Side chains at a nanobody interface with a DUF2218 protein

The starting design was a nanobody (VHH) modelled against a DUF2218 domain-containing protein from Leucothrix. Nothing was measured in a laboratory: structures and outcomes alike were computer predictions.

Target sequence: MKYLSNTQVSAEKSQRYINSLGKHFARKIPVDFEENEIIIRFEMGICTMSAAGEEMNFVCAANSSDDLEIVKDVIGSHIIKYGELKEVTVTWTDQT

Starting nanobody: EVQLVESGGGLVQAGGSLRLSCVASGITSNLNYVAWYRQPPGNERDWVATIISSLIYFADSVKGRFTVSRDNAKNTLYLQMNSLEPEDTATYYCWDFRRNIWGQGTLVTVSS

Residues are numbered sequentially along each chain, not by an antibody scheme. The nanobody sat against a surface made mostly of strands. In CDR1, Tyr33 lay against target Val59 and hydrogen-bonded to target Glu37 and Thr48. In CDR2, Thr50 bonded to the backbone of target Met1 and touched target Leu4, while Ser53 and Ser54 bonded to target Glu37 and Glu34, respectively. Ile52 and Leu55 rested on target Ile46, and Tyr57 on target Met1. Framework Trp47 covered target Met1 and Lys2. In CDR3, Trp95 and Phe97 met target Gln95, Phe97 also reached target Leu4, and Arg98 leaned on target Asn57.

Every substitution below was made in the binder, and each mutant was built from and compared with the running best.

Mutant 1. The pair Ser54→Thr and Phe97→Trp is worth a look, because it left predicted binding about where it was. Thr54 gave up serine's hydrogen bond to target Glu34, and Tyr33 lost its bonds to target Glu37 and Thr48. The larger Trp97 kept the phenylalanine's contacts and added target Val59. Extra packing may have offset the polar losses, but the starting design remained the running best.

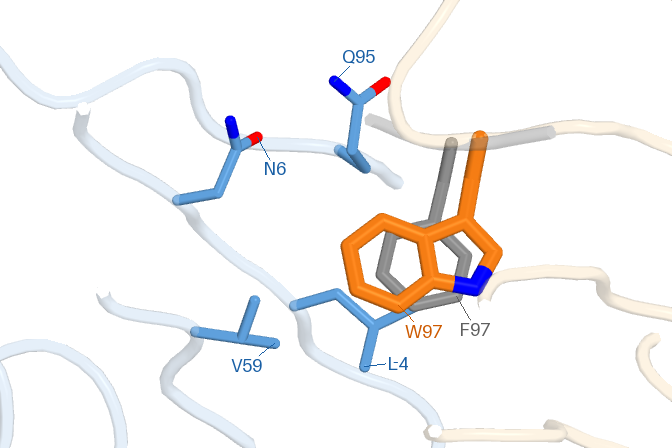
Phe97→Trp near target Leu4, Asn6, Val59 and Gln95, with the old side chain gray, the new one orange and target residues blue. Here and below, any dashes link polar atoms that lie close in one sampled model; some don't hold up in repeat predictions, and the text doesn't count them.

Mutant 2. Our model estimated that Thr50→Tyr with Ser53→Gln greatly diminished binding. The small hydroxyl side chains had bonded to the backbone of target Met1 and to target Glu37. The mutant could not be placed reliably, so its contacts were unknown. Larger residues may not have fitted such close quarters.

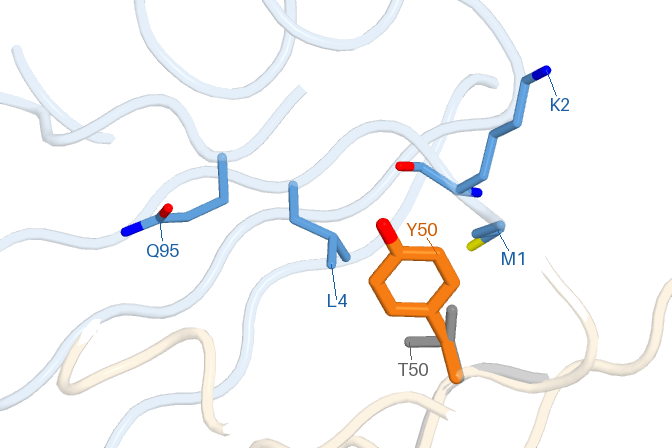
Thr50→Tyr, overlaid on the earlier pose, near target Met1, Lys2 and Leu4.

Mutant 3. Probably, Tyr33→Gln with Leu55→Val left the binder holding the target far less tightly, by prediction. No dependable bound arrangement emerged. Glutamine can form hydrogen bonds but lacks the ring that lay on target Val59, and valine has less reach than the leucine that met target Ile46. Either loss could have mattered.

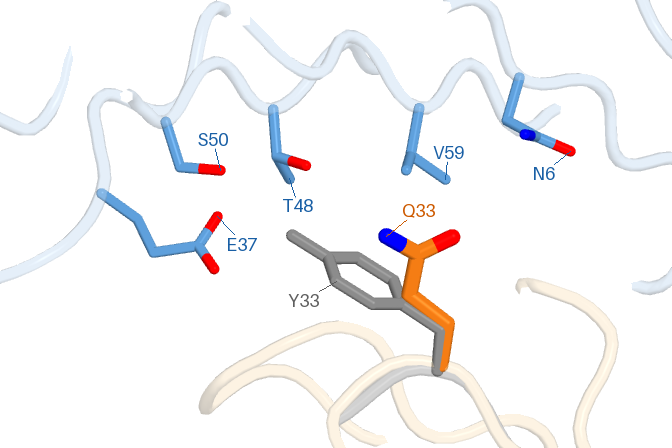
Tyr33→Gln, overlaid on the earlier pose, near target Glu37, Thr48 and Val59.

Mutant 4. With Phe97→Glu and Asn100→Leu, predicted binding deteriorated sharply versus the running best. The model settled on no clear placement. Asn100 had only grazed target Gln95, whereas Phe97 had lain against target Leu4. Putting a charge beside that nonpolar side chain was the likelier problem, since burying a carboxylate strips away its water.

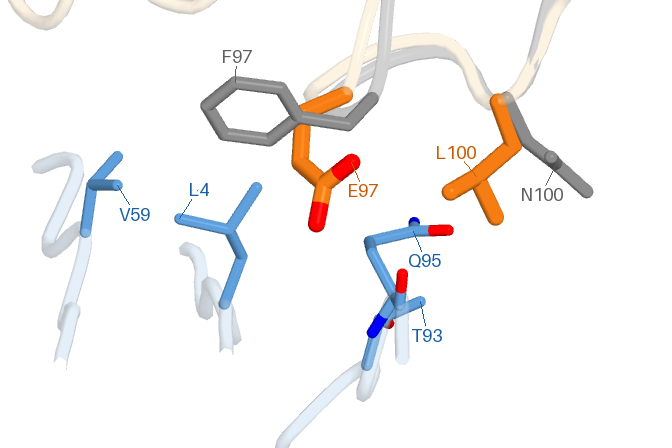
Phe97→Glu and Asn100→Leu, overlaid on the earlier pose, near target Leu4, Val59 and Gln95.

Mutant 5. Arg98→Ile deserves attention, because it greatly improved predicted binding. Arginine had leaned on target Asn57 without forming a salt bridge, and isoleucine settled against target Asn6 instead. A compact, branched side chain plausibly fitted this strand surface better than a long, flexible one with an unpaired charge. This single substitution gave the new running best.

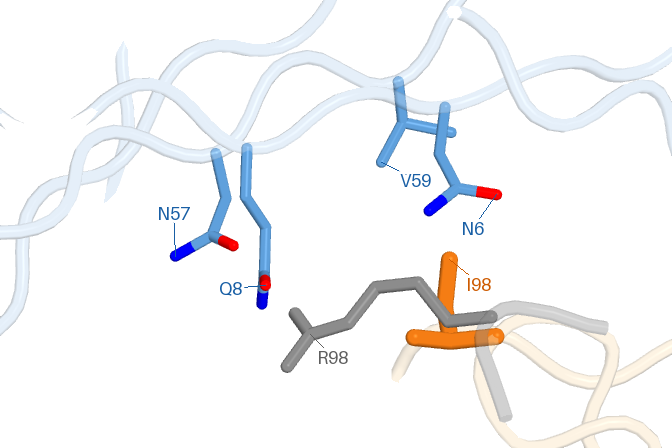
Arg98→Ile near target Asn6, Gln8, Asn57 and Val59.

Mutant 6. The model estimated that Ser53→Arg with Phe97→Asn severely weakened binding, and it found no convincing arrangement for the complex. Arginine might in principle pair with target Glu37, but it is much longer than the serine that bonded there. Asparagine meanwhile removed the ring from target Leu4, so the cause remained ambiguous.

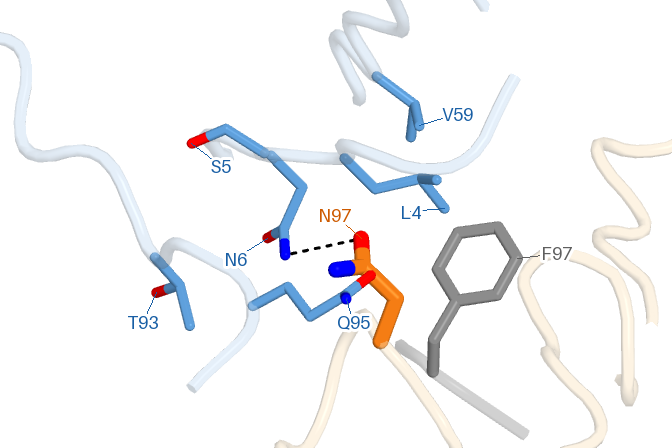
Phe97→Asn near target Leu4, Asn6, Val59 and Gln95.

Mutant 7. Tyr57→Trp with Ile98→Val was predicted to leave the binder holding the target more tightly. Both kept their partners: target Met1 and Ile46 for position 57, and target Asn6 for position 98. Phe97 also gained contact with target Val59. The broader indole may have covered its nonpolar partners better, or the smaller valine may have let CDR3 settle closer. Both were carried into the new running best.

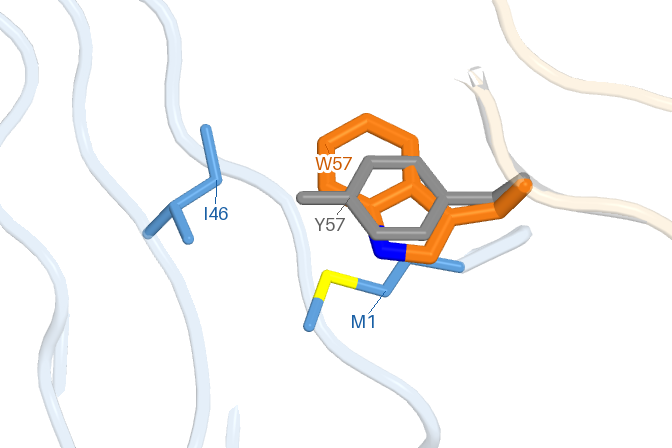
Tyr57→Trp near target Met1 and Ile46.

Mutant 8. With Leu55→Phe and Phe97→Leu, predicted binding fell below the running best. Leu55 had by now shifted onto target Ile39, and phenylalanine there also reached target Arg41. Leu97, however, kept only target Leu4, losing target Val59 and Gln95. Ser54 and Val98 let go of their partners too. New contacts elsewhere, including a hydrogen bond from Asn100 to target Asn6, apparently did not compensate.

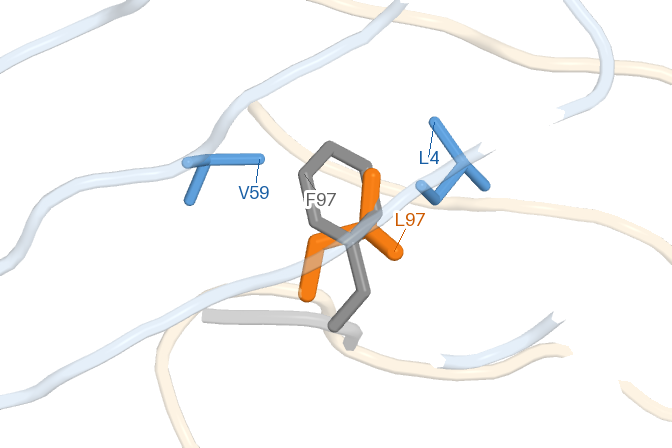
Phe97→Leu near target Leu4 and Val59, with the old binder overlaid on the new pose.

Mutant 9. Tyr33→Phe with Ile52→Arg merits a look, because it badly impaired predicted binding. No trustworthy bound structure resulted. In the running best, Tyr33 only rested on target Val59, a job phenylalanine could plausibly do. Suspicion therefore fell more on the long, charged arginine, placed where Ile52 now lay against target Thr48.

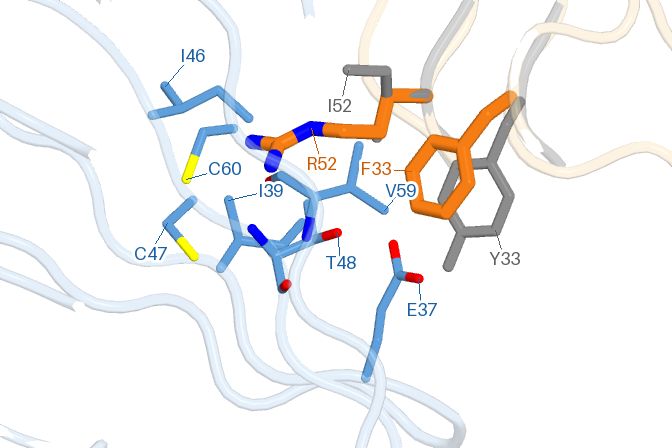
Ile52→Arg and Tyr33→Phe, overlaid on the earlier pose, near target Glu37, Ile46, Thr48 and Val59.

Mutant 10. Our model estimated that Val98→Gly greatly diminished binding. Valine had rested on target Asn6, whereas glycine made no lasting contact, and neighbouring Phe97 lost target Val59. As the only change, this suggested that the side chain at 98 both touched the target and helped position the ring beside it. Glycine may also have loosened the loop.

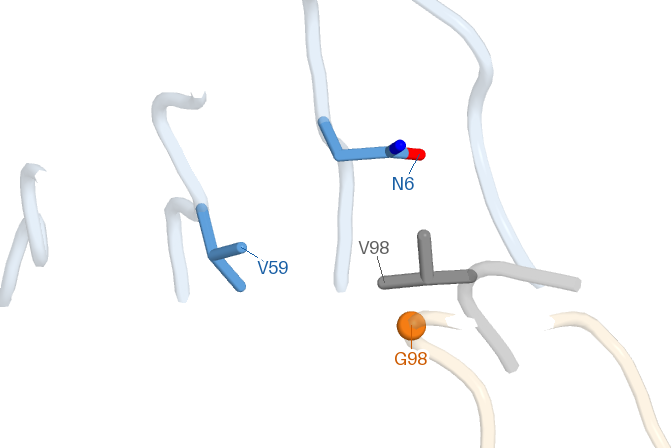
Val98→Gly near target Asn6 and Val59.

Mutant 11. Tyr33→Lys with Leu55→Pro probably left the binder attached far less tightly, according to the model. Lys33 still touched target Val59 and formed a salt bridge with target Glu37, and Pro55 still met target Ile39. Val98, though, lost target Asn6. These contacts did not explain so large a drop, and a new salt bridge was evidently no guarantee of improvement.

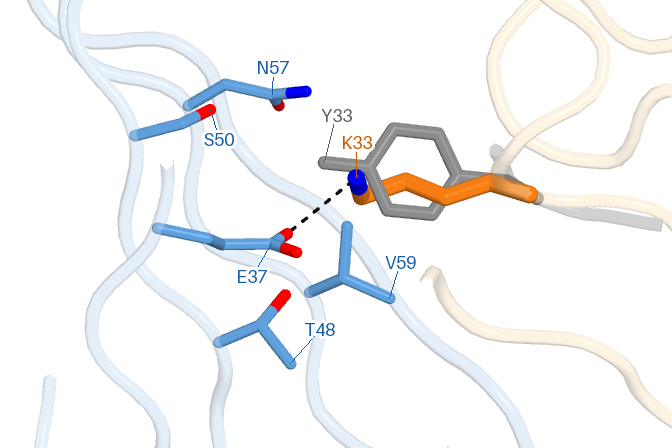
Tyr33→Lys near target Glu37, Thr48 and Val59.

Mutant 12. With Ser54→Asn and Leu55→Gly, predicted binding declined versus the running best. Neither new residue held on to the target, so the hydrogen bond to target Glu34 and the contact with target Ile39 both disappeared. Ile52 slid from target Thr48 to Ile46, and Tyr33 bonded to target Thr48, but this seemingly did not make up for releasing the tip of CDR2.

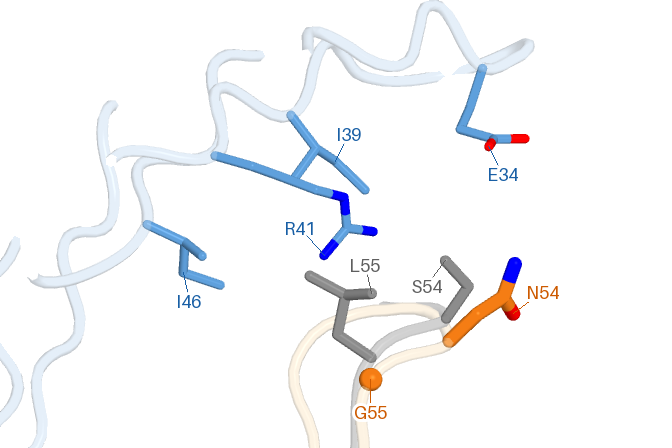
Leu55→Gly and Ser54→Asn near target Glu34, Ile39, Arg41 and Ile46.

Mutant 13. Ser54→Arg with Trp95→Leu is worth examining, because it greatly improved predicted binding. Where serine had hydrogen-bonded to target Glu34, arginine formed salt bridges with target Asp32 and Glu34, despite the like charge of target Arg41 nearby. Leu95 still touched target Gln95, while the backbone hydrogen bond of Phe97 moved from target Gln95 to Asn6. Charge pairing and a reseated CDR3 could both have contributed, and both substitutions entered the new running best.

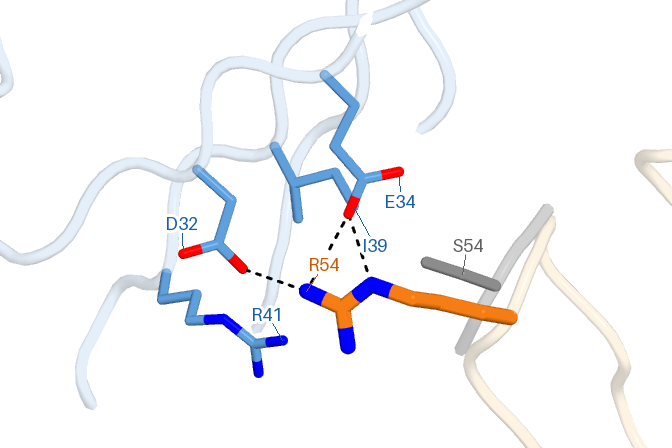
Ser54→Arg near target Asp32, Glu34, Ile39 and Arg41.

Mutant 14. The model estimated that Trp57→Phe with Val98→Leu sharply reduced binding. Phe57 still met target Met1 and Ile46, and Leu98 still met target Asn6, so the contacts alone gave no explanation. Perhaps the smaller ring covered less surface, or leucine, which branches farther from the backbone than valine, fitted less snugly.

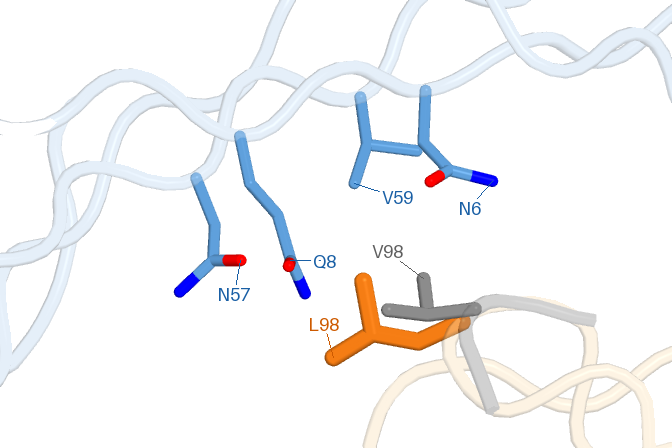
Val98→Leu near target Asn6, Gln8, Asn57 and Val59.

Mutant 15. Trp57→Phe with Val98→Asn was expected to leave the binder gripping the target far less tightly. Phe57 again kept its partners, while Asn98 traded contact with target Asn6 for a hydrogen bond to target Asn57. That bond may have been a poor exchange for nonpolar packing, although Phe57, shared with the previous mutant, could have caused both drops.

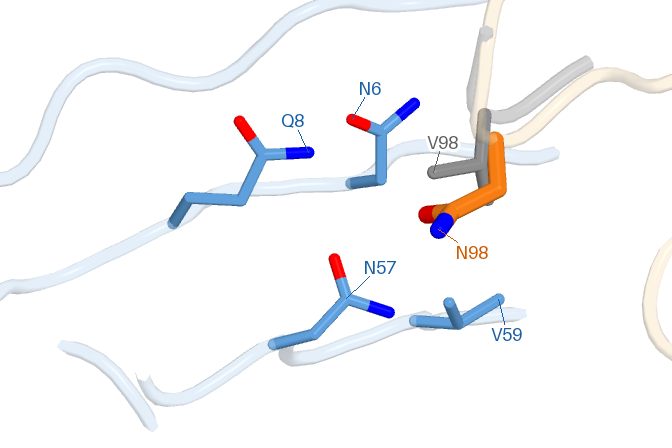
Val98→Asn near target Asn6, Gln8, Asn57 and Val59.

Mutant 16. With Phe97→Trp alone, predicted binding deteriorated steeply. Tryptophan kept target Leu4 and Val59 and touched target Gln95, but the backbone bond to target Asn6 vanished, as did Val98's contact with that residue. The same substitution had been tolerated alongside Thr54 in mutant 1, before CDR3 engaged target Asn6. Its bulk probably disturbed this newer arrangement.

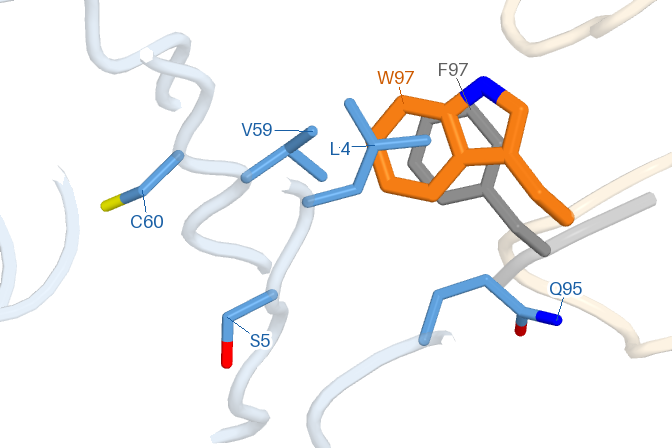
Phe97→Trp near target Leu4, Val59 and Gln95.

Mutant 17. Tyr33→Gln with Phe97→Trp is instructive, because it severely impaired predicted binding. This time the complex could not be modelled with confidence. Tyr33 had bonded to target Glu37 and, like Phe97, lain on target Val59. Trp97 alone had still allowed a defined interface, so losing the tyrosine probably added to the disruption.

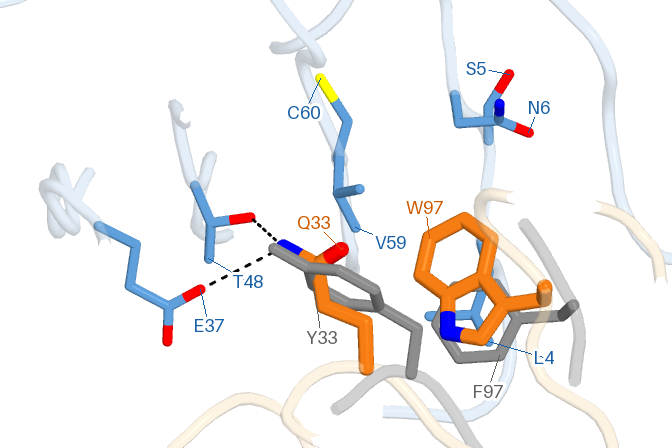
Phe97→Trp and Tyr33→Gln near target Leu4, Asn6, Glu37, Thr48 and Val59.

Mutant 18. Our model estimated that Trp57→Phe with Leu95→Trp greatly diminished binding. Both positions kept their partners, but Phe97's backbone bond returned from target Asn6 to Gln95, and Thr50 lost target Leu4. Tyr33 gained a bond to target Thr48, and Leu55 reached target Arg41. The reversal suggested that the size of residue 95 influenced how CDR3 sat, though Phe57 again prevented a clean assignment.

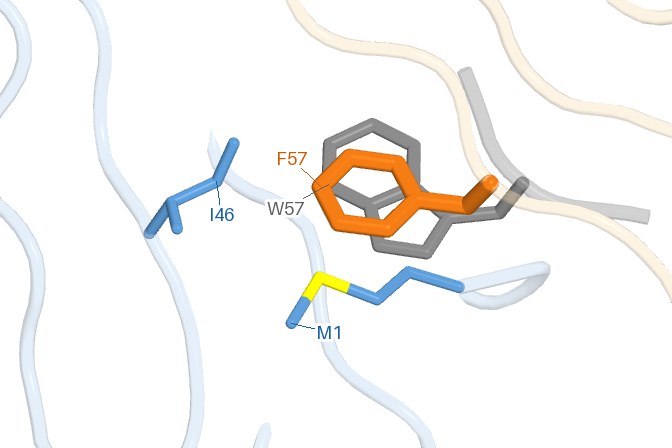
Trp57→Phe near target Met1 and Ile46.

Mutant 19. Leu95→Ile with Phe97→Leu probably left the binder holding the target less tightly, as modelled. Ile95 only brushed target Gln95. Leu97 touched target Leu4 and Gln95 but lost target Val59 and the backbone bond to target Asn6, where Val98 swapped its packing for a backbone bond. As in mutant 8, leucine seemed too small to span target Leu4 and Val59.

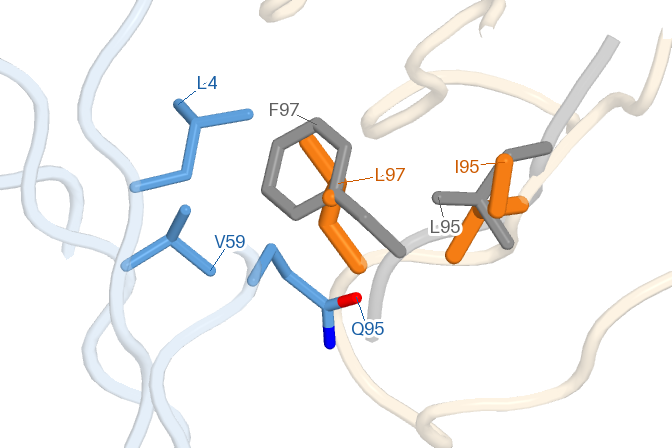
Phe97→Leu and Leu95→Ile near target Leu4, Val59 and Gln95.

The best design overall was mutant 13, which carried Ser54→Arg, Tyr57→Trp, Trp95→Leu and Arg98→Val relative to the start. Its interface was modelled with confidence, and its predicted binding was far better than that of the starting design.

Final nanobody: EVQLVESGGGLVQAGGSLRLSCVASGITSNLNYVAWYRQPPGNERDWVATIISRLIWFADSVKGRFTVSRDNAKNTLYLQMNSLEPEDTATYYCLDFVRNIWGQGTLVTVSS

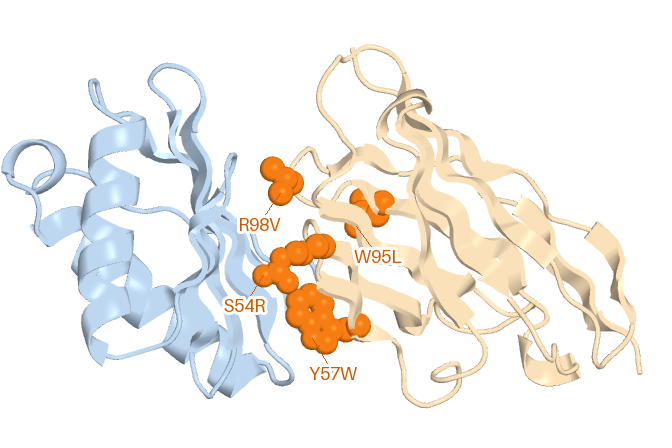
The final complex, with the target pale blue, the binder pale orange and side chains that differ from the start shown as orange spheres.

For this target, the predictions favored a largely nonpolar interface with well-placed polar partners. In CDR3, they favored phenylalanine at 97, spanning target Leu4 and Val59 with its backbone bonded to target Asn6, and valine or isoleucine at 98 against that same asparagine. Single substitutions supported these choices most directly: arginine and glycine at 98 fared far worse, as did tryptophan at 97 in the final setting.

The other preferences rested on paired substitutions. The predictions favored arginine at 54 facing target Asp32 and Glu34, tryptophan at 57 over target Met1 and Ile46, and leucine at 95 beside target Gln95. They also favored keeping Tyr33 between target Glu37 and Val59, the small hydroxyl residues Thr50 and Ser53 at target Met1 and Glu37, and the aliphatic Ile52 and Leu55 on target Thr48 and Ile39. Framework Trp47, on target Met1 and Lys2, was never varied. The changes to avoid, by these predictions, were added bulk at 50, 52 or 53, a smaller ring at 57, a polar or charged replacement for the ring at 33 or 97, and anything that pulled CDR3 away from target Asn6.